# Antibody Fv variants against acyl carrier protein

Target, acyl carrier protein from Lactobacillaceae: MADKNAIFDKVKEIVVDQSDVKAEDIKMDTNFKEELDLDSLDLFEIIDALEDEYDIEIDSDNDIATVQQLVDYVAGKVEE

Starting Fv, numbered sequentially along each chain: VH: EVTLKESGPALVKPTQTLTLTCTFSGFSLSTSGIGVGWIRQPPGKALEWLANIRRRNRKYRNPSLKNRLTISKDTSKNQVVLTMTNMDPVDTATYYCARLEVFYADVWGQGTMVTVSS VL: DIQMTQSPSSLSASVGDRVTITCLASEDIRKSLAWYQQKPGKAPKLLIYAADNLQSGVPSRFSGSGSGTDYTLTISSLQPEDFATYYCQQARWGPLTFGGGTKVEIK

In silico complex, binder last:
């Protein structure tokens, strides 16, 4: 079972590095668009960094809206 | 020089599966931010995005059509393949493949007309 | 899905006229907008990306402007080769969506 807390911490690190968002504003249930005001380019770059960090392929049909959804997706791909 | 060319059948019968191939040159899908997308245009109508694919096989499909669309790539052949199931006369359109620089289609193929008819 | 409403659907203008085409987004798209030109029987061509950036090789008579939900393509002095249909496209969120198009006819 992949360590979702470690993945969550990495997601926070990447989001903070690639935007003006503060780590304290990022929770598991946080919505990227509605709460962090990120756009498709921001999410694209976050996903790109996660693919490189974990050496995985992330298929996105625009189903990822929250931090939890991204963490769960990454965890599932790492376990494959 | 960046080029893309669509190939596939010009005529498809209702309920059949359409398979279109985009053969491209002058760029690589291994580059971050670069993708290949499929866009269609019914005669006299607006453009409609269908799907795209990027490095590491990352894919997007139009939610209204995603149960009918499959997109894949063969990087050894510089090809992207779109498959669309259960074709209907309303799917009659010109189908384009295009290079995406992030989300903007900066180079387009010439398009291929697909007619869905009995 | 973010919906794009283009106006007018068509217009006629003379060579040398200033032409303005409007695109309205159903929500704030933060300038994540492109403009394409399509001539009859041809594939679309990218003119403007990120609302106001001119694509390489596109004549300077084309310009884009706008913010929030309201965006404009302007042709400062219409030329005979500008007879075409113009489409906007948003890249803010979700599936890429296009406007319905504006057909520009030369009188």
């Amino acid at each position: 079972m992949a360590d979702k807390n470690a993945i969550f911490d990495k997601v926070k690190e990447i989001v903070v590095d690639q935007s003006d968002v503060k780590a304290e504003d990022i929770k598991m249930d946080t919505n990227f668009k509605e709460e962090l005001d990120l756009d498709s380019l921001d999410l694209f770059e976050i996903i790109d960094a996660l693919e490189d960090e974990y050496d995985i392929e992330i298929d996105s049909d625009n189903d990822i809206a929250t931090v939890q959804q991204l963490v769960d997706y990454v965890a599932g791909k790492v376990e494959e | 020089e960046v080029t893309l060319k669509e190939s596939g059948p010009a005529l498809v019968k209702p309920t059949q599966t359409l398979t279109l191939t985009c053969t491209f040159s002058g760029f690589s899908l291994s580059t971050s931010g670069i993708g290949v997308g499929w866009i269609r245009q019914p005669p006299g109508k607006a453009l409609e995005w269908l799907a795209n694919i990027r490095r590491r096989n990352r894919k997007y499909r139009n939610p209204s059509l995603k149960n009918r669309l499959t997109i894949s790539k063969d990087t050894s052949k510089n090809q992207v393949v779109l498959t669309m199931t259960n074709m209907d006369p309303v799917d009659t359109a010109t189908y384009y493949c295009a290079r995406l620089e992030v989300f903007y289609a900066d180079v387009w193929g010439q398009g291929t007309m697909v007619t869905v008819s009995s | 899905d973010i919906q794009m409403t283009q106006s007018p659907s068509s217009l006629s203008a003379s060579v040398g006229d200033r032409v303005t085409i409007t695109c309205l987004a159903s929500e704030d798209i933060r300038k994540s907008l492109a403009w394409y030109q399509q001539k009859p029987g041809k594939a679309p061509k990218l003119l403007i990306y990120a609302a106001d950036n001119l694509q390489s090789g596109v004549p300077s008579r084309f310009s884009g402007s706008g913010s929030g939900t309201d965006y404009t393509l302007t042709i400062s002095s219409l030329q005979p080769e500008d007879f075409a249909t113009y489409y906007c496209q948003q890249a803010r969120w979700g599936p890429l969506t296009f406007g319905g198009g504006t057909k520009v006819e030369i009188k």

All structures, gains and losses described here were computed rather than measured.

Design 1. Heavy-chain R55V+R58Y+R61G was combined with light-chain G94A. The arginines had formed salt bridges with target D48, D52 and D61, while G94 had grazed target S40. The changes were predicted to diminish binding, so the starting Fv remained the running best. No reliable pose emerged, plausibly because this acidic surface had lost positive partners.

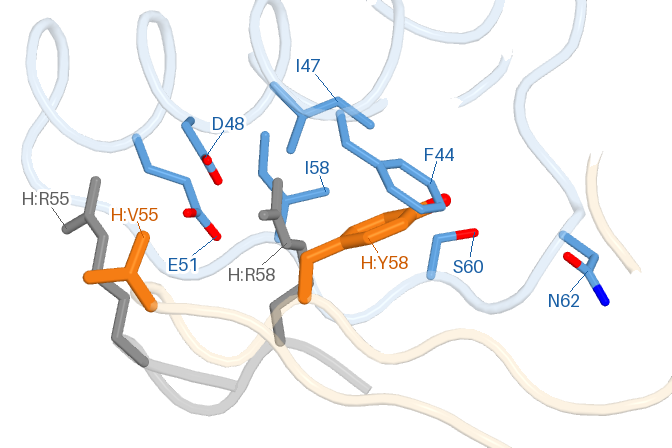
Heavy-chain R58Y+R55V near target F44 and D48, with old side chains gray, new ones orange and target residues blue. In every panel, a dashed line is a polar contact in that particular model; the discussion ignores those that don't recur across predictions.

Design 2. Heavy-chain R54F+R56L+R58K+F103P replaced three residues lying against target F44, plus R56, which had paired with target D52 and D55. A large destabilization of the complex was predicted. The new contacts were uncertain, but leucine cannot form salt bridges, and proline may have distorted CDR-H3.

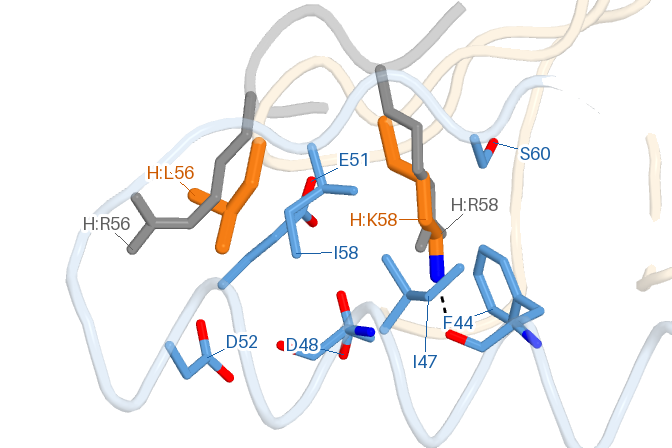
Heavy-chain R58K+R56L near target F44, D48 and D52.

Design 3. Heavy-chain R55Q+Y60V+R61K accompanied light-chain R92D. The heavy-chain residues had contacted target D48, D52 and the S60–N62 stretch; R92 had paired with target D37. Predicted binding diminished sharply. The Fv could not be placed reliably, and the new aspartate may have repelled target D37 and D39.

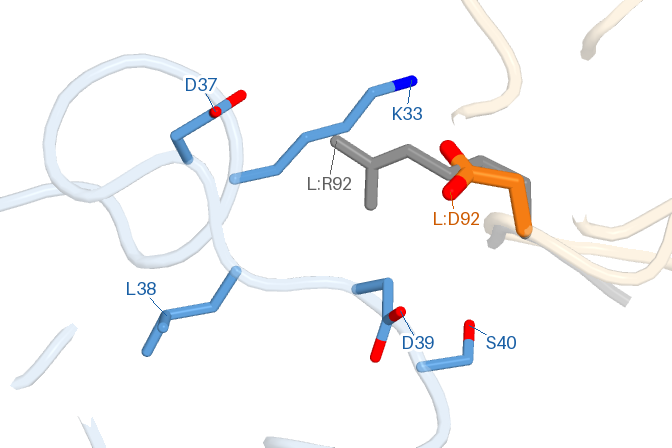
Light-chain R92D near target D37, D39 and S40.

Design 4. In heavy-chain N57K+R61N, N57 had brushed target E57 and D59, and R61 had formed a salt bridge with target D61. The pair was predicted to destabilize the complex. The geometry was unresolved, but a positive charge at 57 apparently could not substitute for the one at 61.

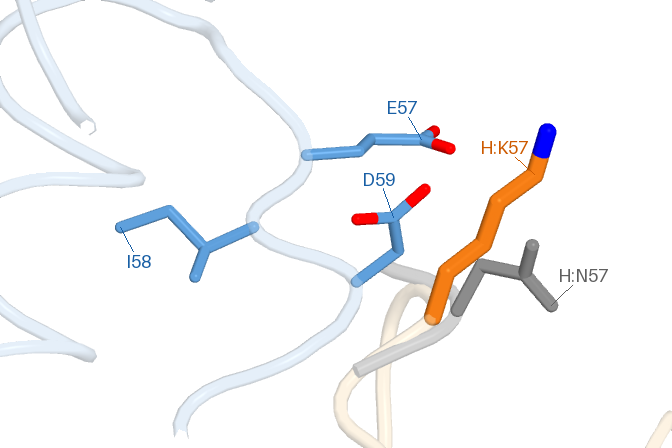
Heavy-chain N57K near target E57 and D59.

Design 5. Heavy-chain R55Y joined light-chain W93Y+G94L. R55 had paired with target D48 and D52, W93 had rested on target K33, D39, S40 and L43, and G94 had made only glancing contact. This design was predicted to boost binding and became the running best. In a shifted pose, Y55 hydrogen-bonded to target D52, Y93 lay against target D39, and L94 met target S40 through packing and a backbone hydrogen bond. Leucine may have filled space that glycine left empty, though no change was tested alone.

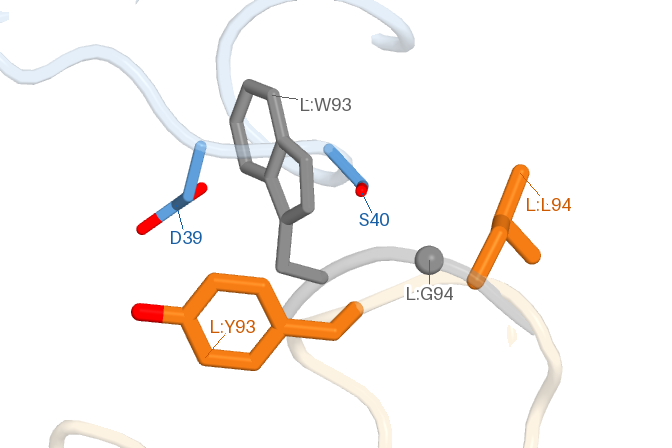
Light-chain W93Y+G94L near target D39 and S40, with the old binder laid onto the new pose.

Design 6. Heavy-chain R54K came with light-chain A91Y+R92Y. R54 had contacted target F44 and D48, A91 had skimmed target L41, and R92 had paired with target D39 and D42. The changes were predicted to destabilize the complex greatly. No dependable pose resulted; two added rings might have crowded CDR-L3.

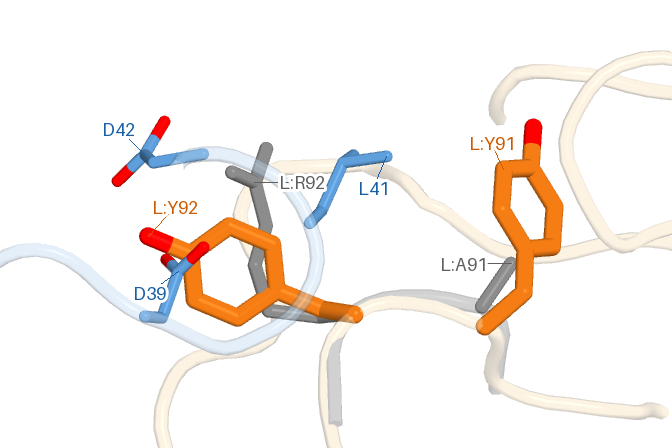
Light-chain R92Y+A91Y, laid onto the earlier pose, near target D39, L41 and D42.

Design 7. Heavy-chain Y55W+R56K and light-chain Y93K altered partners of target D52, D55 and D39. Modelled binding was greatly diminished. The new contacts could not be assigned. Lysine kept the charge at 56 but may have lacked arginine's ability to span neighboring carboxylates.

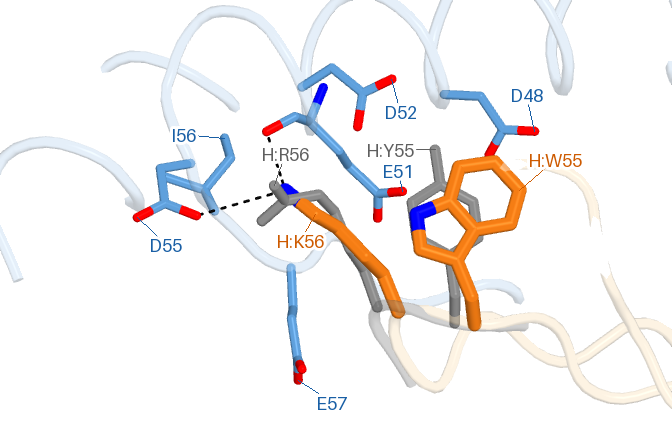
Heavy-chain R56K+Y55W near target E51, D52 and D55.

Design 8. Heavy-chain N57F and light-chain Y93F replaced residues resting on target E57 and D39, respectively. The prediction was a strongly destabilized complex. With the pose uncertain, contacts offered no explanation, although both changes removed polar groups beside acidic residues.

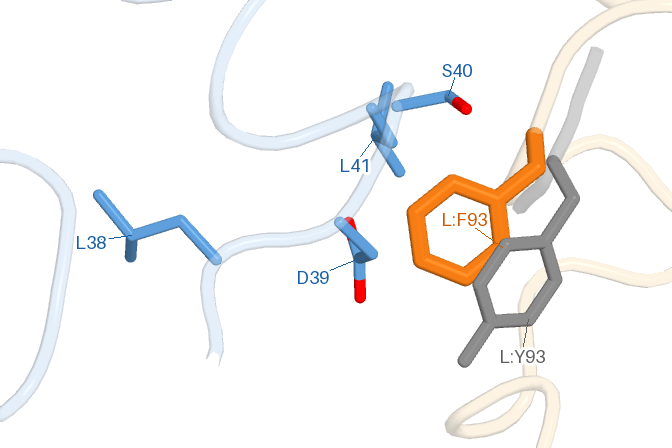
Light-chain Y93F, laid onto the earlier pose, near target D39 and S40.

Design 9. Heavy-chain R56L was combined with light-chain Y93R+L94I. R56 had bridged target D52 and D55, while the light-chain pair had touched target D39 and S40. The set was predicted to diminish binding markedly. No trustworthy pose was obtained; as in design 2, losing the R56 salt bridges may have contributed.

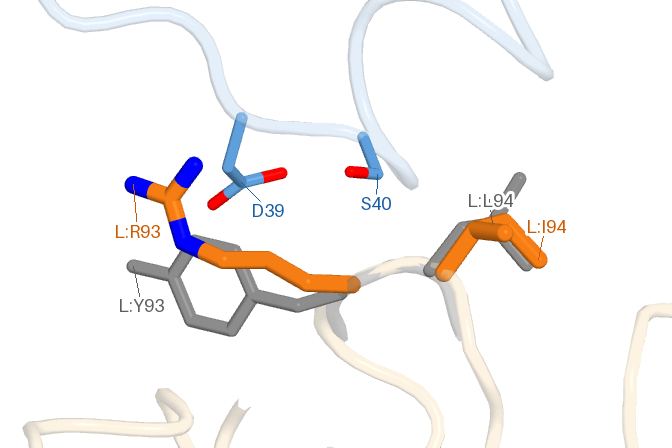
Light-chain Y93R+L94I, laid onto the earlier pose, near target D39 and S40.

Design 10. Heavy-chain R54Y accompanied light-chain R92A. R54 had touched target F44 and paired with target D48; R92 had paired with target D39 and D42. These changes were predicted to stabilize the complex, giving a new running best. Y54 kept the contact with target F44, heavy-chain R58 regained its packing there, and A92 formed a backbone hydrogen bond with target S40. Better packing around the phenylalanine may have outweighed the lost salt bridges.

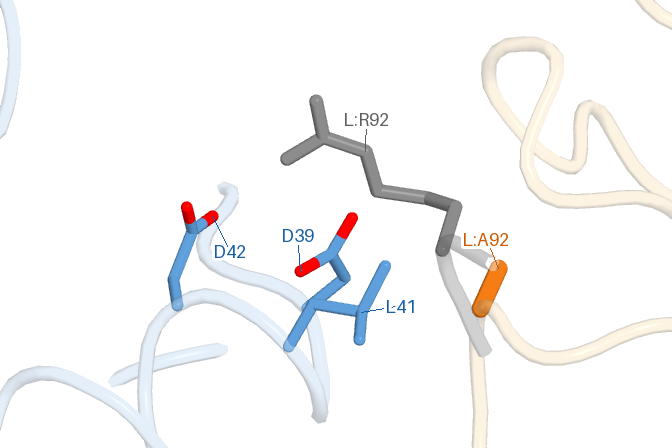
Light-chain R92A near target D39, L41 and D42.

Design 11. In heavy-chain R58V+R61Y, R58 had lain against target F44 and I47 and paired with target D48 and E51, while R61 had held target D61. Predicted binding diminished steeply. The pose was indeterminate, probably because neither replacement could supply those charge pairs.

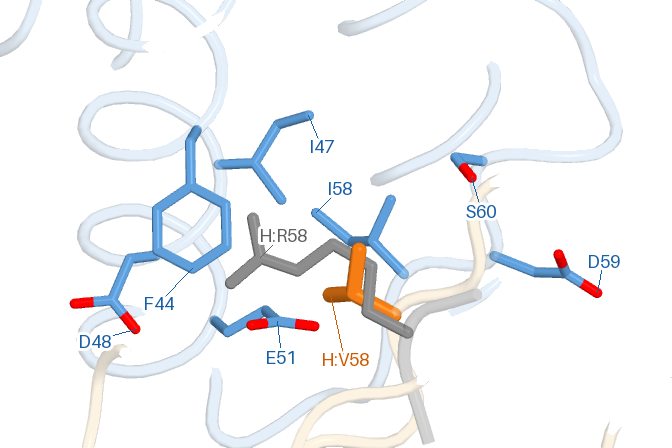
Heavy-chain R58V near target F44, I47, D48 and E51.

Design 12. Heavy-chain Y55R+K59H+V102Y joined light-chain A91V. Y55 had by then lacked a steady partner, K59 and A91 had only grazed the target, and V102 had rested on target L41 and F44. The combination was predicted to boost binding and became the running best. R55 recovered its salt bridges with target D48 and D52, and Y102 kept valine's contacts while hydrogen-bonding to target E45. These seemed the likeliest contributors, since H59 and V91 made little contact.

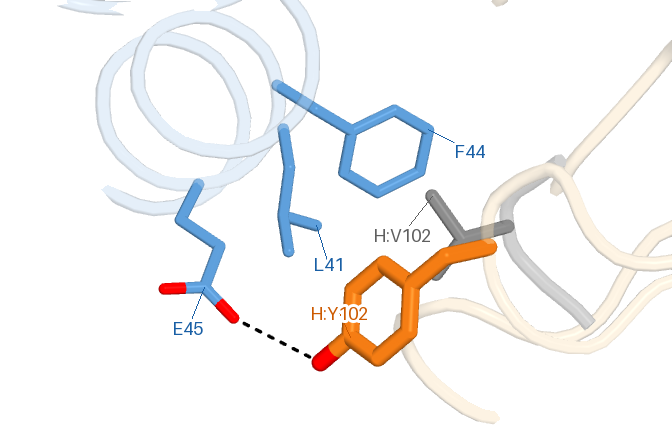
Heavy-chain V102Y near target L41, F44 and E45.

Design 13. Heavy-chain R58V+H59T replaced the arginine engaging target F44, I47, D48 and E51 and the histidine brushing target D59–D61. The pair was predicted to destabilize the complex severely. V58 touched only target E51, while T59 hydrogen-bonded to target D59 and S60. Those bonds apparently could not offset the loss of arginine's reach and charge.

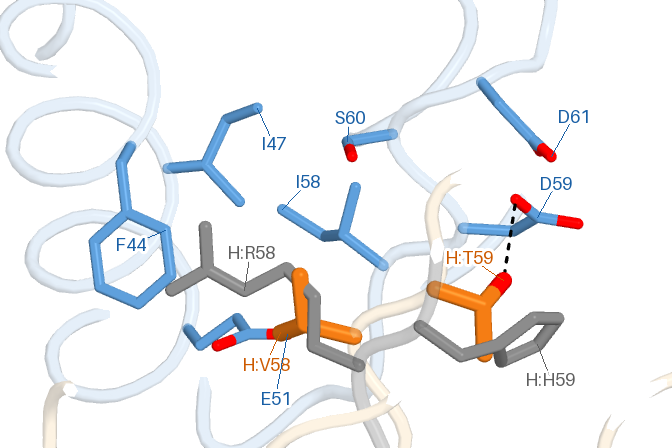
Heavy-chain R58V+H59T near target F44, E51, D59 and S60.

Design 14. Heavy-chain R61K+Y102K came with light-chain R30L. R61 had paired with target D61, Y102 had contacted target L41, F44 and E45, and R30 had bridged target D37, D39 and D42. Binding was predicted to diminish. K102 gained a salt bridge with target E45, but K61 scarcely reached target D61 and L30 merely rested on target D39. The lost charge pairs probably outweighed the new one.

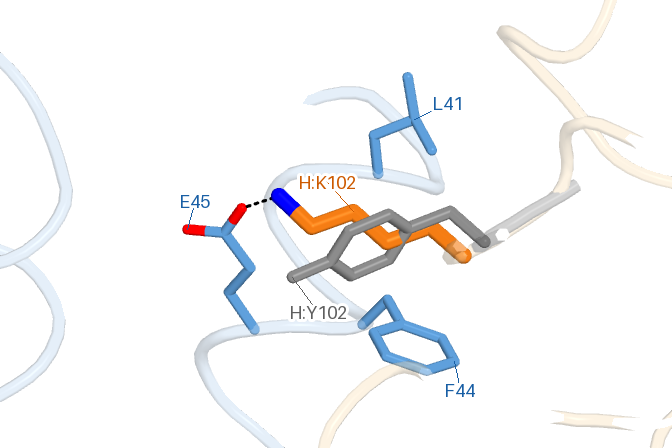
Heavy-chain Y102K near target L41, F44 and E45.

Design 15. Heavy-chain R56H+Y102F was combined with light-chain S32A+A92Q. R56 had bridged target D52 and D55, Y102 had hydrogen-bonded to target E45, and the light-chain pair had sat by target D39 and S40. The changes were predicted to destabilize the complex. H56 made a hydrogen bond to target D52 in place of the salt bridges, and F102 lost the bond to target E45. Q92 contacted target K33, D39 and S40, but light-chain E27 and R30 lost salt bridges. The thinner polar network was a likely cause.

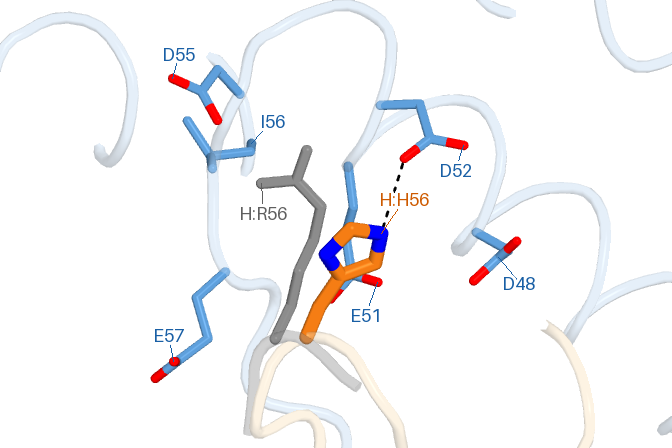
Heavy-chain R56H near target E51, D52 and D55.

Design 12 was the best overall and was predicted to boost binding greatly over the starting Fv. It carried heavy-chain R54Y+K59H+V102Y and light-chain A91V+R92A+W93Y+G94L, and its interface was modelled with confidence.

Final Fv: VH: EVTLKESGPALVKPTQTLTLTCTFSGFSLSTSGIGVGWIRQPPGKALEWLANIYRRNRHYRNPSLKNRLTISKDTSKNQVVLTMTNMDPVDTATYYCARLEYFYADVWGQGTMVTVSS VL: DIQMTQSPSSLSASVGDRVTITCLASEDIRKSLAWYQQKPGKAPKLLIYAADNLQSGVPSRFSGSGSGTDYTLTISSLQPEDFATYYCQQVAYLPLTFGGGTKVEIK

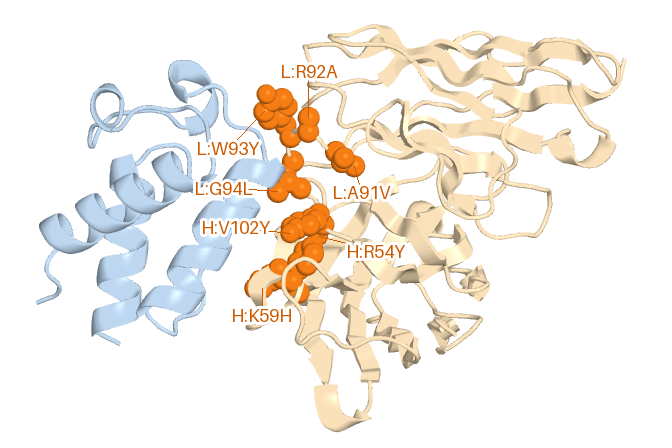
The final complex, with the target pale blue, the binder pale orange and side chains differing from the start as orange spheres.

The predictions favored arginines facing the target's carboxylates: heavy-chain R55, R56 and R58 along target D48, E51, D52 and D55, heavy-chain R61 at target D61, and light-chain R30 at target D37, D39 and D42. Around target F44 they favored aromatic rings at heavy-chain 54, 60, 102 and 103, with tyrosine at 102 also reaching target E45. Near target S40 they favored uncharged light-chain A92, Y93 and L94, which supplied packing and backbone hydrogen bonds, so more positive charge was not always better.

The predictions argued against replacing heavy-chain R56, R58 or R61, even with lysine, against an acid at light-chain 92, and against removing the hydroxyl of heavy-chain Y102 or light-chain Y93. Because every design combined changes, each of these preferences remained an inference.